# Reshaping a nanobody against a cupin domain protein

The starting design is a nanobody (VHH) that sits with all three binding loops, CDR1 to CDR3, against a cupin domain protein.

Target sequence: MRVLQRDELAREPLPGRVLQRAVGKNSASASQKMTVSFCRYSKESGPMEPHHHAEETVYIIDAKDGWIRKGPSKDNLDETVPVQAGTILHFDELEWHIFEYGEGGFIDAACIYGQVDNIRPEDIIGKKG

Starting nanobody: QVQLVESGGGLVQAGGSLRLSCAASGFTSDYYMMAWFRRAPGKEREFVAAIVSSSDFTYYADSVKGRFTISRDHAKNTVSLQMNSLRPEDTAVYYCAAPEWEMGSIEDEDWYDYWGQGTRVTVSA

Every structure and outcome here is a computed prediction, with no experimental measurement behind it. Residues are numbered sequentially along each chain, not by an antibody scheme.

In CDR1, Tyr32 and Met33 rest on the target's Pro15. CDR2 follows the target loop from Ser45 to Glu49, with binder Phe57 lying along it and Ser54 and Tyr59 supplying hydrogen bonds. In CDR3, Trp101, Glu102 and Met103 reach the area around target His51, His53 and Pro121, while Ile106 pairs backbone to backbone with target Pro13.

## Asp30 to Trp and Pro99 to Val

Changing Asp30 to Trp in CDR1 and Pro99 to Val in CDR3 improves the modelled interface. Asp30 has no lasting contact, whereas the broad indole ring lies against target Glu49, Pro50 and Lys74. Binder Tyr31 also gains contact with Glu49. Position 99 has no stable target contact in either form, so Trp30 is the likelier contributor, though the two are not separated. Both substitutions are carried forward.

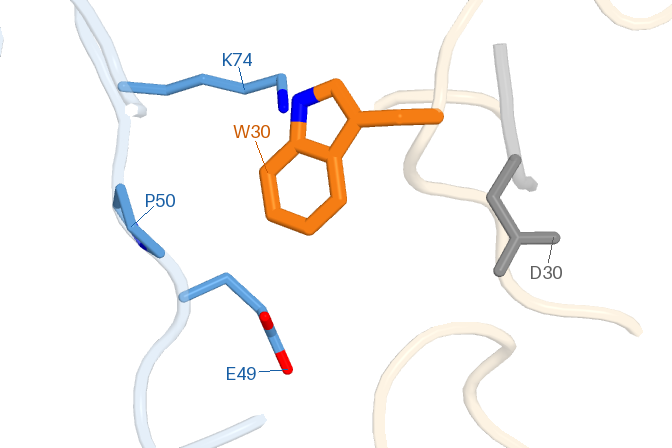
Asp30 to Trp, with the old side chain gray, the new one orange, and target Glu49, Pro50 and Lys74 blue. These views use one predicted model apiece and draw its polar contacts as dashes; the text goes by what most predictions agree on, which may be fewer bonds.

## Trp30 to Asp, Tyr31 to Phe and Trp101 to Asp

The variant combining Trp30 to Asp, Tyr31 to Phe and Trp101 to Asp is strongly disfavored by the calculation. It cannot be placed reliably on the target, so only the old contacts offer clues. Trp30 and Tyr31 touch target Glu49, and Trp101 leans on Arg120 and Pro121. Trading both indoles for small carboxylates probably sacrifices much of that packing, and the variant is dropped.

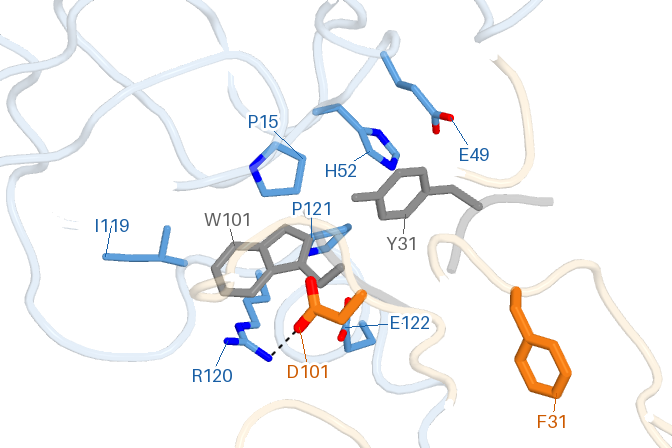
Trp101 to Asp and Tyr31 to Phe, with target Pro15, Glu49, Arg120 and Pro121.

## Met33 to Thr, Ser105 to Arg and Asp113 to Glu

With Met33 to Thr in CDR1, plus Ser105 to Arg and Asp113 to Glu in CDR3, the nanobody is expected to be a much weaker binder than the best design so far. No dependable binding mode emerges. Threonine may fall short of target Pro15, and arginine may crowd the spot where Ser105 grazes target Arg21. Glutamate keeps the charge of Asp113, but its extra length could disturb the salt bridge to target Arg120.

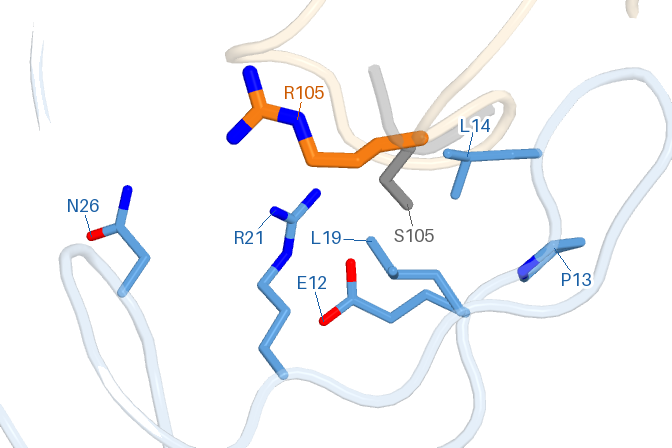
Ser105 to Arg, overlaid on the earlier design's pose, with target Glu12, Pro13, Leu14 and Arg21.

## Tyr31 to Phe, Phe57 to Tyr and Trp101 to Gly

Substituting Tyr31 to Phe, Phe57 to Tyr and Trp101 to Gly makes the modelled interface deteriorate sharply, leaving its geometry uncertain. The first two changes remove a hydroxyl near target Glu49 and add one near Ser45 to Pro47. Glycine is the most drastic, deleting the ring that covers target Arg120 and Pro121 and perhaps loosening CDR3.

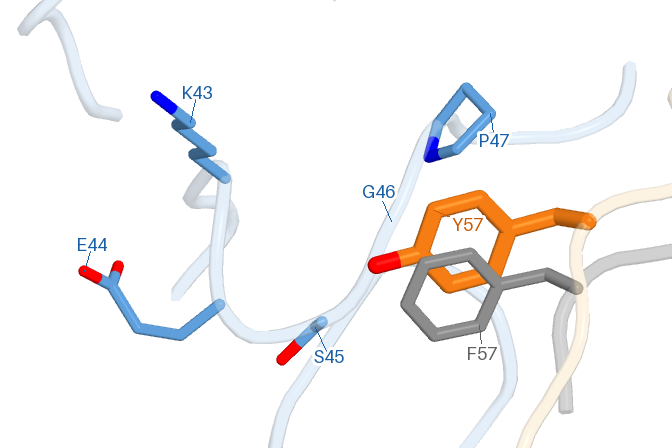
Phe57 to Tyr beside target residues Lys43 to Pro47.

## Tyr31 to Ile and Met33 to Leu

Two CDR1 substitutions, Tyr31 to Ile and Met33 to Leu, are heavily disfavored together. In the best design so far, Tyr31 meets target Glu49 and Met33 meets Pro15. Branched side chains may fit these surfaces less well than a flat ring and a flexible thioether, but there is no trustworthy structure of the variant to confirm it.

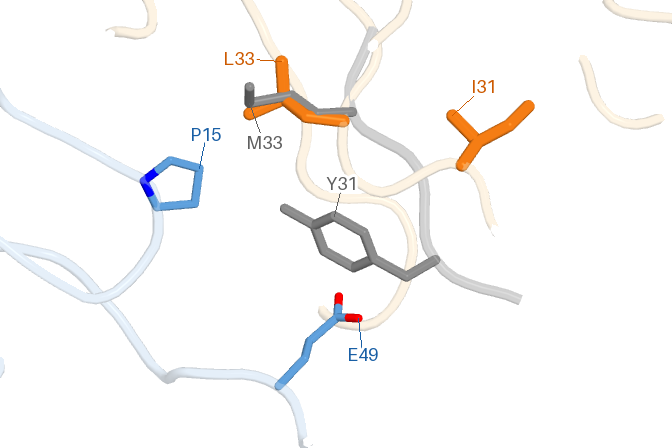
Met33 to Leu and Tyr31 to Ile, with target Pro15 and Glu49.

## Tyr59 to Phe and Asp113 to Tyr

Pairing Tyr59 to Phe in CDR2 with Asp113 to Tyr in CDR3 gives a much weaker predicted binder, with no well-defined position on the target. Phenylalanine lacks the hydroxyl that bonds to the backbone of target Ser45, and tyrosine lacks the charge that pairs with Arg120. Either loss could account for the result.

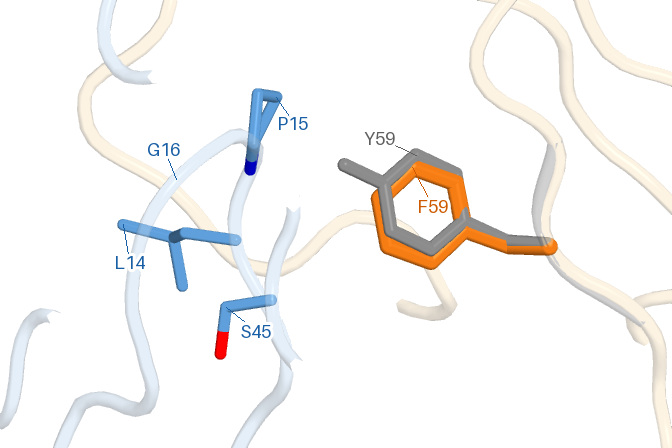
Tyr59 to Phe, superimposed on the earlier design's pose, with target Pro15, Gly16 and Ser45.

## Glu102 to Asp and Met103 to Gly

Shortening two CDR3 residues, Glu102 to Asp and Met103 to Gly, is favored by the calculation. Asp102 retains the hydrogen bond to target His51, settles against Pro15, and engages Arg17 through both a salt bridge and a backbone hydrogen bond. Gly103 gives up methionine's packing on target His51 and His53.

Glycine's flexibility may let the shorter acid reach its new partners, although neither change is tried alone. This variant becomes the best design so far.

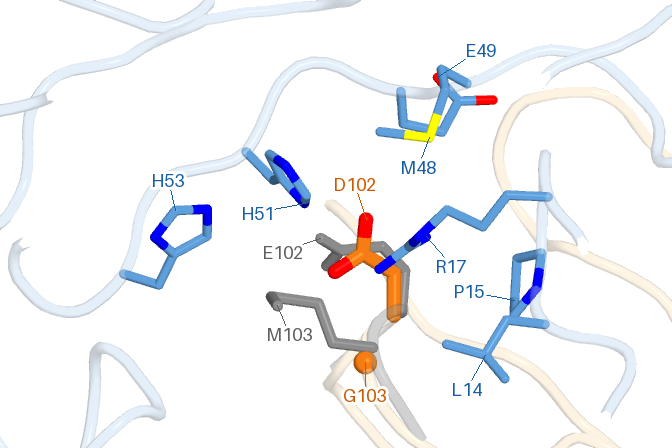
Glu102 to Asp and Met103 to Gly, with target Pro15, Arg17, His51 and His53.

## Ser54 to Arg and Glu100 to Trp

After Ser54 to Arg in CDR2 and Glu100 to Trp in CDR3, the modelled interface deteriorates greatly. Ser54 had hydrogen-bonded to target Glu49, and Glu100 had brushed Arg120. Arginine might seem a good match for Glu49, while tryptophan adds bulk and removes a negative charge near Arg120. With no reliable placement, the cause stays unresolved.

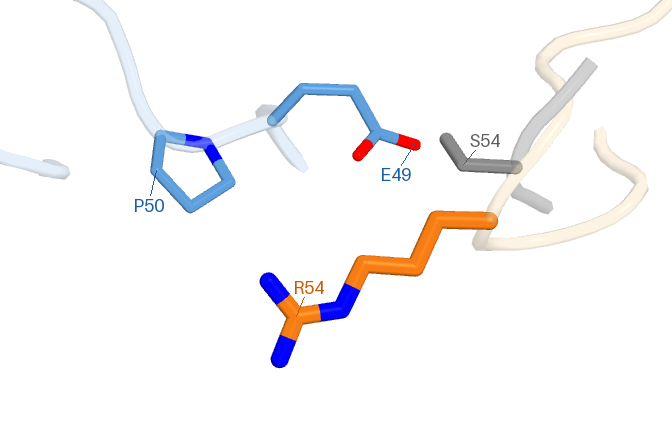
Ser54 to Arg near target Glu49 and Pro50.

## Ser54 to Phe and Gly103 to Ser

A variant carrying Ser54 to Phe and Gly103 to Ser is expected to bind far more weakly, and it yields no convincing complex. Phenylalanine offers a nonpolar ring to the charged target Glu49. Serine may restrict the CDR3 backbone where glycine skims target Leu14, Arg17 and Arg21. Neither substitution is kept.

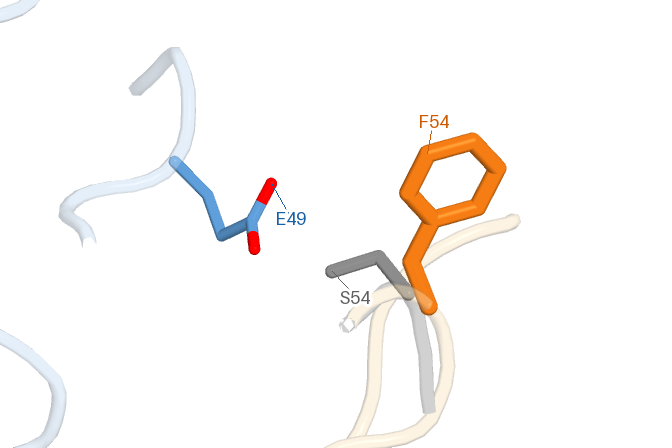
Ser54 to Phe, placed on the earlier design's pose, with target Glu49.

## Tyr31 to Phe, Met33 to Ala and Phe57 to Tyr

Together, Tyr31 to Phe, Met33 to Ala and Phe57 to Tyr are strongly disfavored, and the docking is again uncertain. Alanine removes most of the side chain that covers target Pro15, a plausible cost. The two aromatic swaps, near target Glu49 and Pro47, have appeared together before, so their separate effects remain hidden.

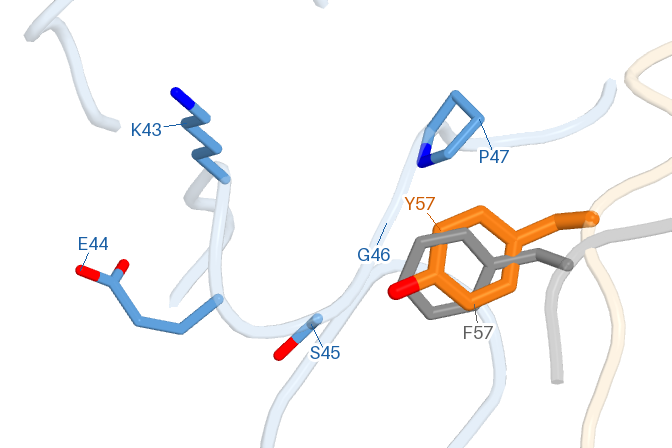
Phe57 to Tyr with target Ser45, Gly46, Pro47 and their neighbors.

## Ser54 to Lys, Phe57 to Tyr and Glu107 to Ile

With Ser54 to Lys and Phe57 to Tyr in CDR2, and Glu107 to Ile in CDR3, the modelled interface improves greatly. The substituted residues' own contacts explain little. Lys54 loses serine's hydrogen bond and only grazes target Glu49, Tyr57 stays on Gly46 and Pro47, and Ile107 touches Pro13 as glutamate did. Lysine may offer loose charge attraction, and isoleucine may better suit the nonpolar proline ring.

The visible gains lie elsewhere. Binder Ser55 forms a backbone hydrogen bond to Glu49, while target Arg21 gains a backbone hydrogen bond from Gly103 and packing from Trp111. All three substitutions are carried forward, with the credit shared. Tyr57 is evidently acceptable here, despite its presence in two disfavored variants.

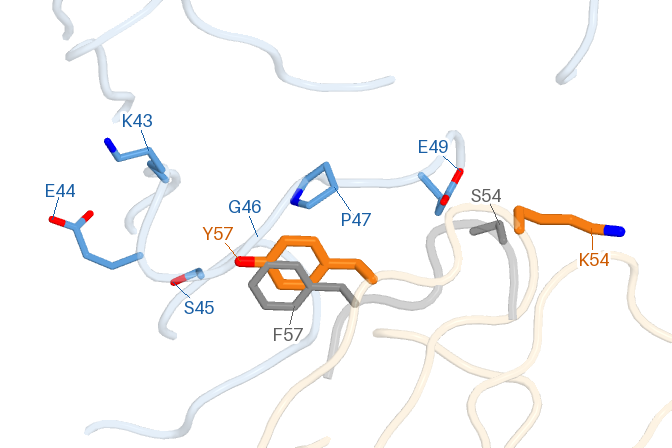
Phe57 to Tyr and Ser54 to Lys, with target Ser45, Gly46, Pro47 and Glu49.

## Trp30 to Asp and Ser55 to Thr

Reverting Trp30 to Asp alongside Ser55 to Thr produces a much weaker predicted binder than the best design so far. Trp30 by now spans target Glu49, Pro50, Lys74 and Trp96, and aspartate holds none of these contacts. In CDR2, Thr55 rests on target Pro47 instead of hydrogen-bonding to Glu49. Both changes appear to loosen the hold on the same target loop.

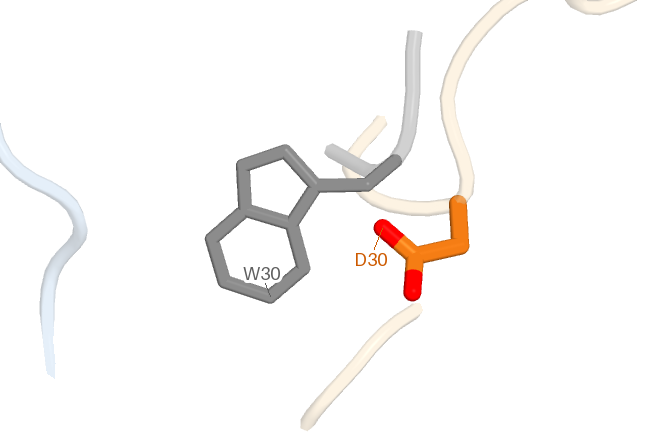
Trp30 to Asp, with the old binder overlaid on the new pose and no target residue near enough to draw.

## Trp30 to Asp and Trp101 to Tyr

Combining Trp30 to Asp with Trp101 to Tyr is also heavily disfavored. Position 30 again loses its packing, and Tyr101 keeps target Arg120 but not His53 or Pro121. Binder Ser55 loses a hydrogen bond to Glu49, and Gly103 and Trp111 lose their hold on Arg21. This suggests that one or both tryptophans help seat the wider interface.

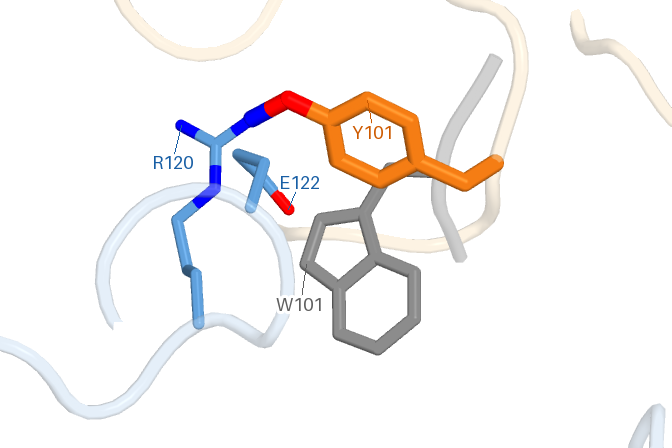
Trp101 to Tyr, with the old binder overlaid on the new pose, beside target Arg120 and Glu122.

## Tyr59 to Phe and Gly104 to Tyr

When Tyr59 to Phe accompanies Gly104 to Tyr in CDR3, the modelled interface deteriorates markedly. Tyr59 bonds to the backbone of target Gly16 and Ser45, whereas Phe59 lies against Pro13, Leu14 and Pro15. Tyr104 gains a backbone hydrogen bond to target Arg21, which glycine only brushed, but binder Ser55 loses its bonds to Glu49. The new contacts apparently do not repay the lost polar ones.

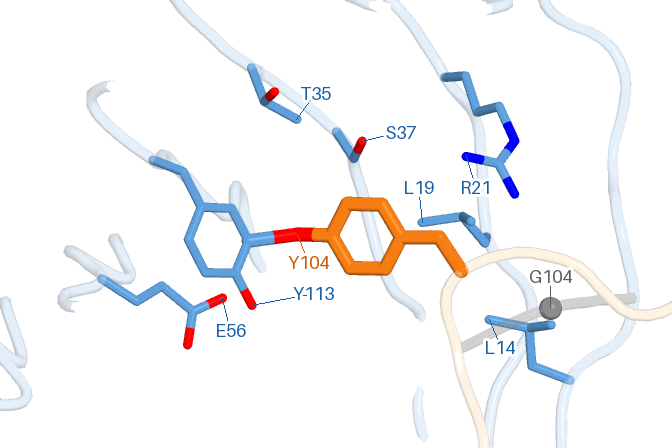
Gly104 to Tyr among target residues including Leu14, Leu19 and Arg21.

## Tyr31 to Met, Tyr59 to Gln and Ser105 to Asp

The set of Tyr31 to Met, Tyr59 to Gln and Ser105 to Asp is expected to weaken binding greatly, and no credible bound arrangement results. Methionine removes the ring beside target Glu49. Glutamine can hydrogen-bond but may not reach the backbone of Gly16 and Ser45, and Asp105 could be repelled by target Glu12.

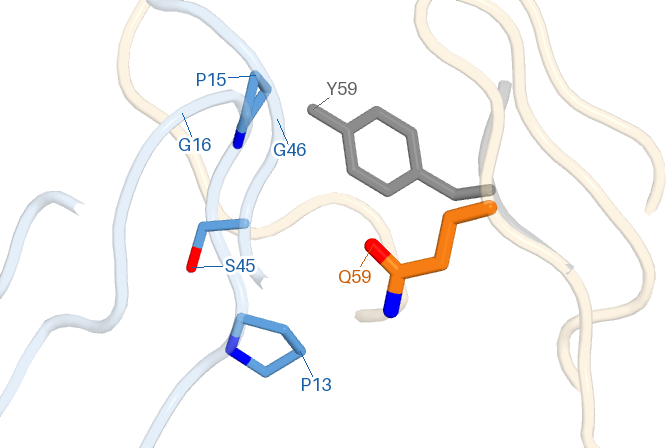
Tyr59 to Gln, laid over the earlier design's pose, with target Pro15, Gly16 and Ser45.

## The best design and what the predictions favor

The best design overall carries Asp30 to Trp, Ser54 to Lys, Phe57 to Tyr, Pro99 to Val, Glu102 to Asp, Met103 to Gly and Glu107 to Ile. Its interface is confidently modelled, and it is expected to be a much stronger binder than the start.

Final nanobody: QVQLVESGGGLVQAGGSLRLSCAASGFTSWYYMMAWFRRAPGKEREFVAAIVSKSDYTYYADSVKGRFTISRDHAKNTVSLQMNSLRPEDTAVYYCAAVEWDGGSIIDEDWYDYWGQGTRVTVSA

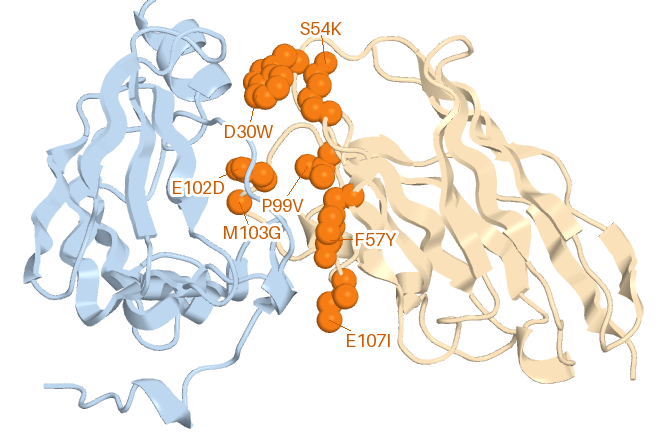
The whole final complex, with the target pale blue, the binder pale orange, and side chains that differ from the start as orange spheres.

The predictions favor broad aromatic surfaces at two binder positions: Trp30 against target Glu49, Pro50, Lys74 and Trp96, and Trp101 against His53, Arg120 and Pro121. Other target prolines take nonpolar or aromatic cover, from Met33, Ile106 and Ile107 around Pro13 and Pro15, and from Tyr57 at Pro47.

They also favor well-placed polar groups. Binder Asp102 and Asp113 pair with target Arg17 and Arg120, Ser55 bonds to Glu49, and the Tyr59 hydroxyl reaches the backbone of Gly16 and Ser45. Backbone bonds from Gly103 to target Arg21 and from Ile106 to Pro13 help hold CDR3.

The calculations argue against shrinking either of those tryptophans, replacing Tyr31, Met33, Tyr59 or Asp113, or adding bulk or charge to the small residues now at binder positions 103 to 105. These warnings all come from combined substitutions, so they mark risks without establishing the cost of any single change.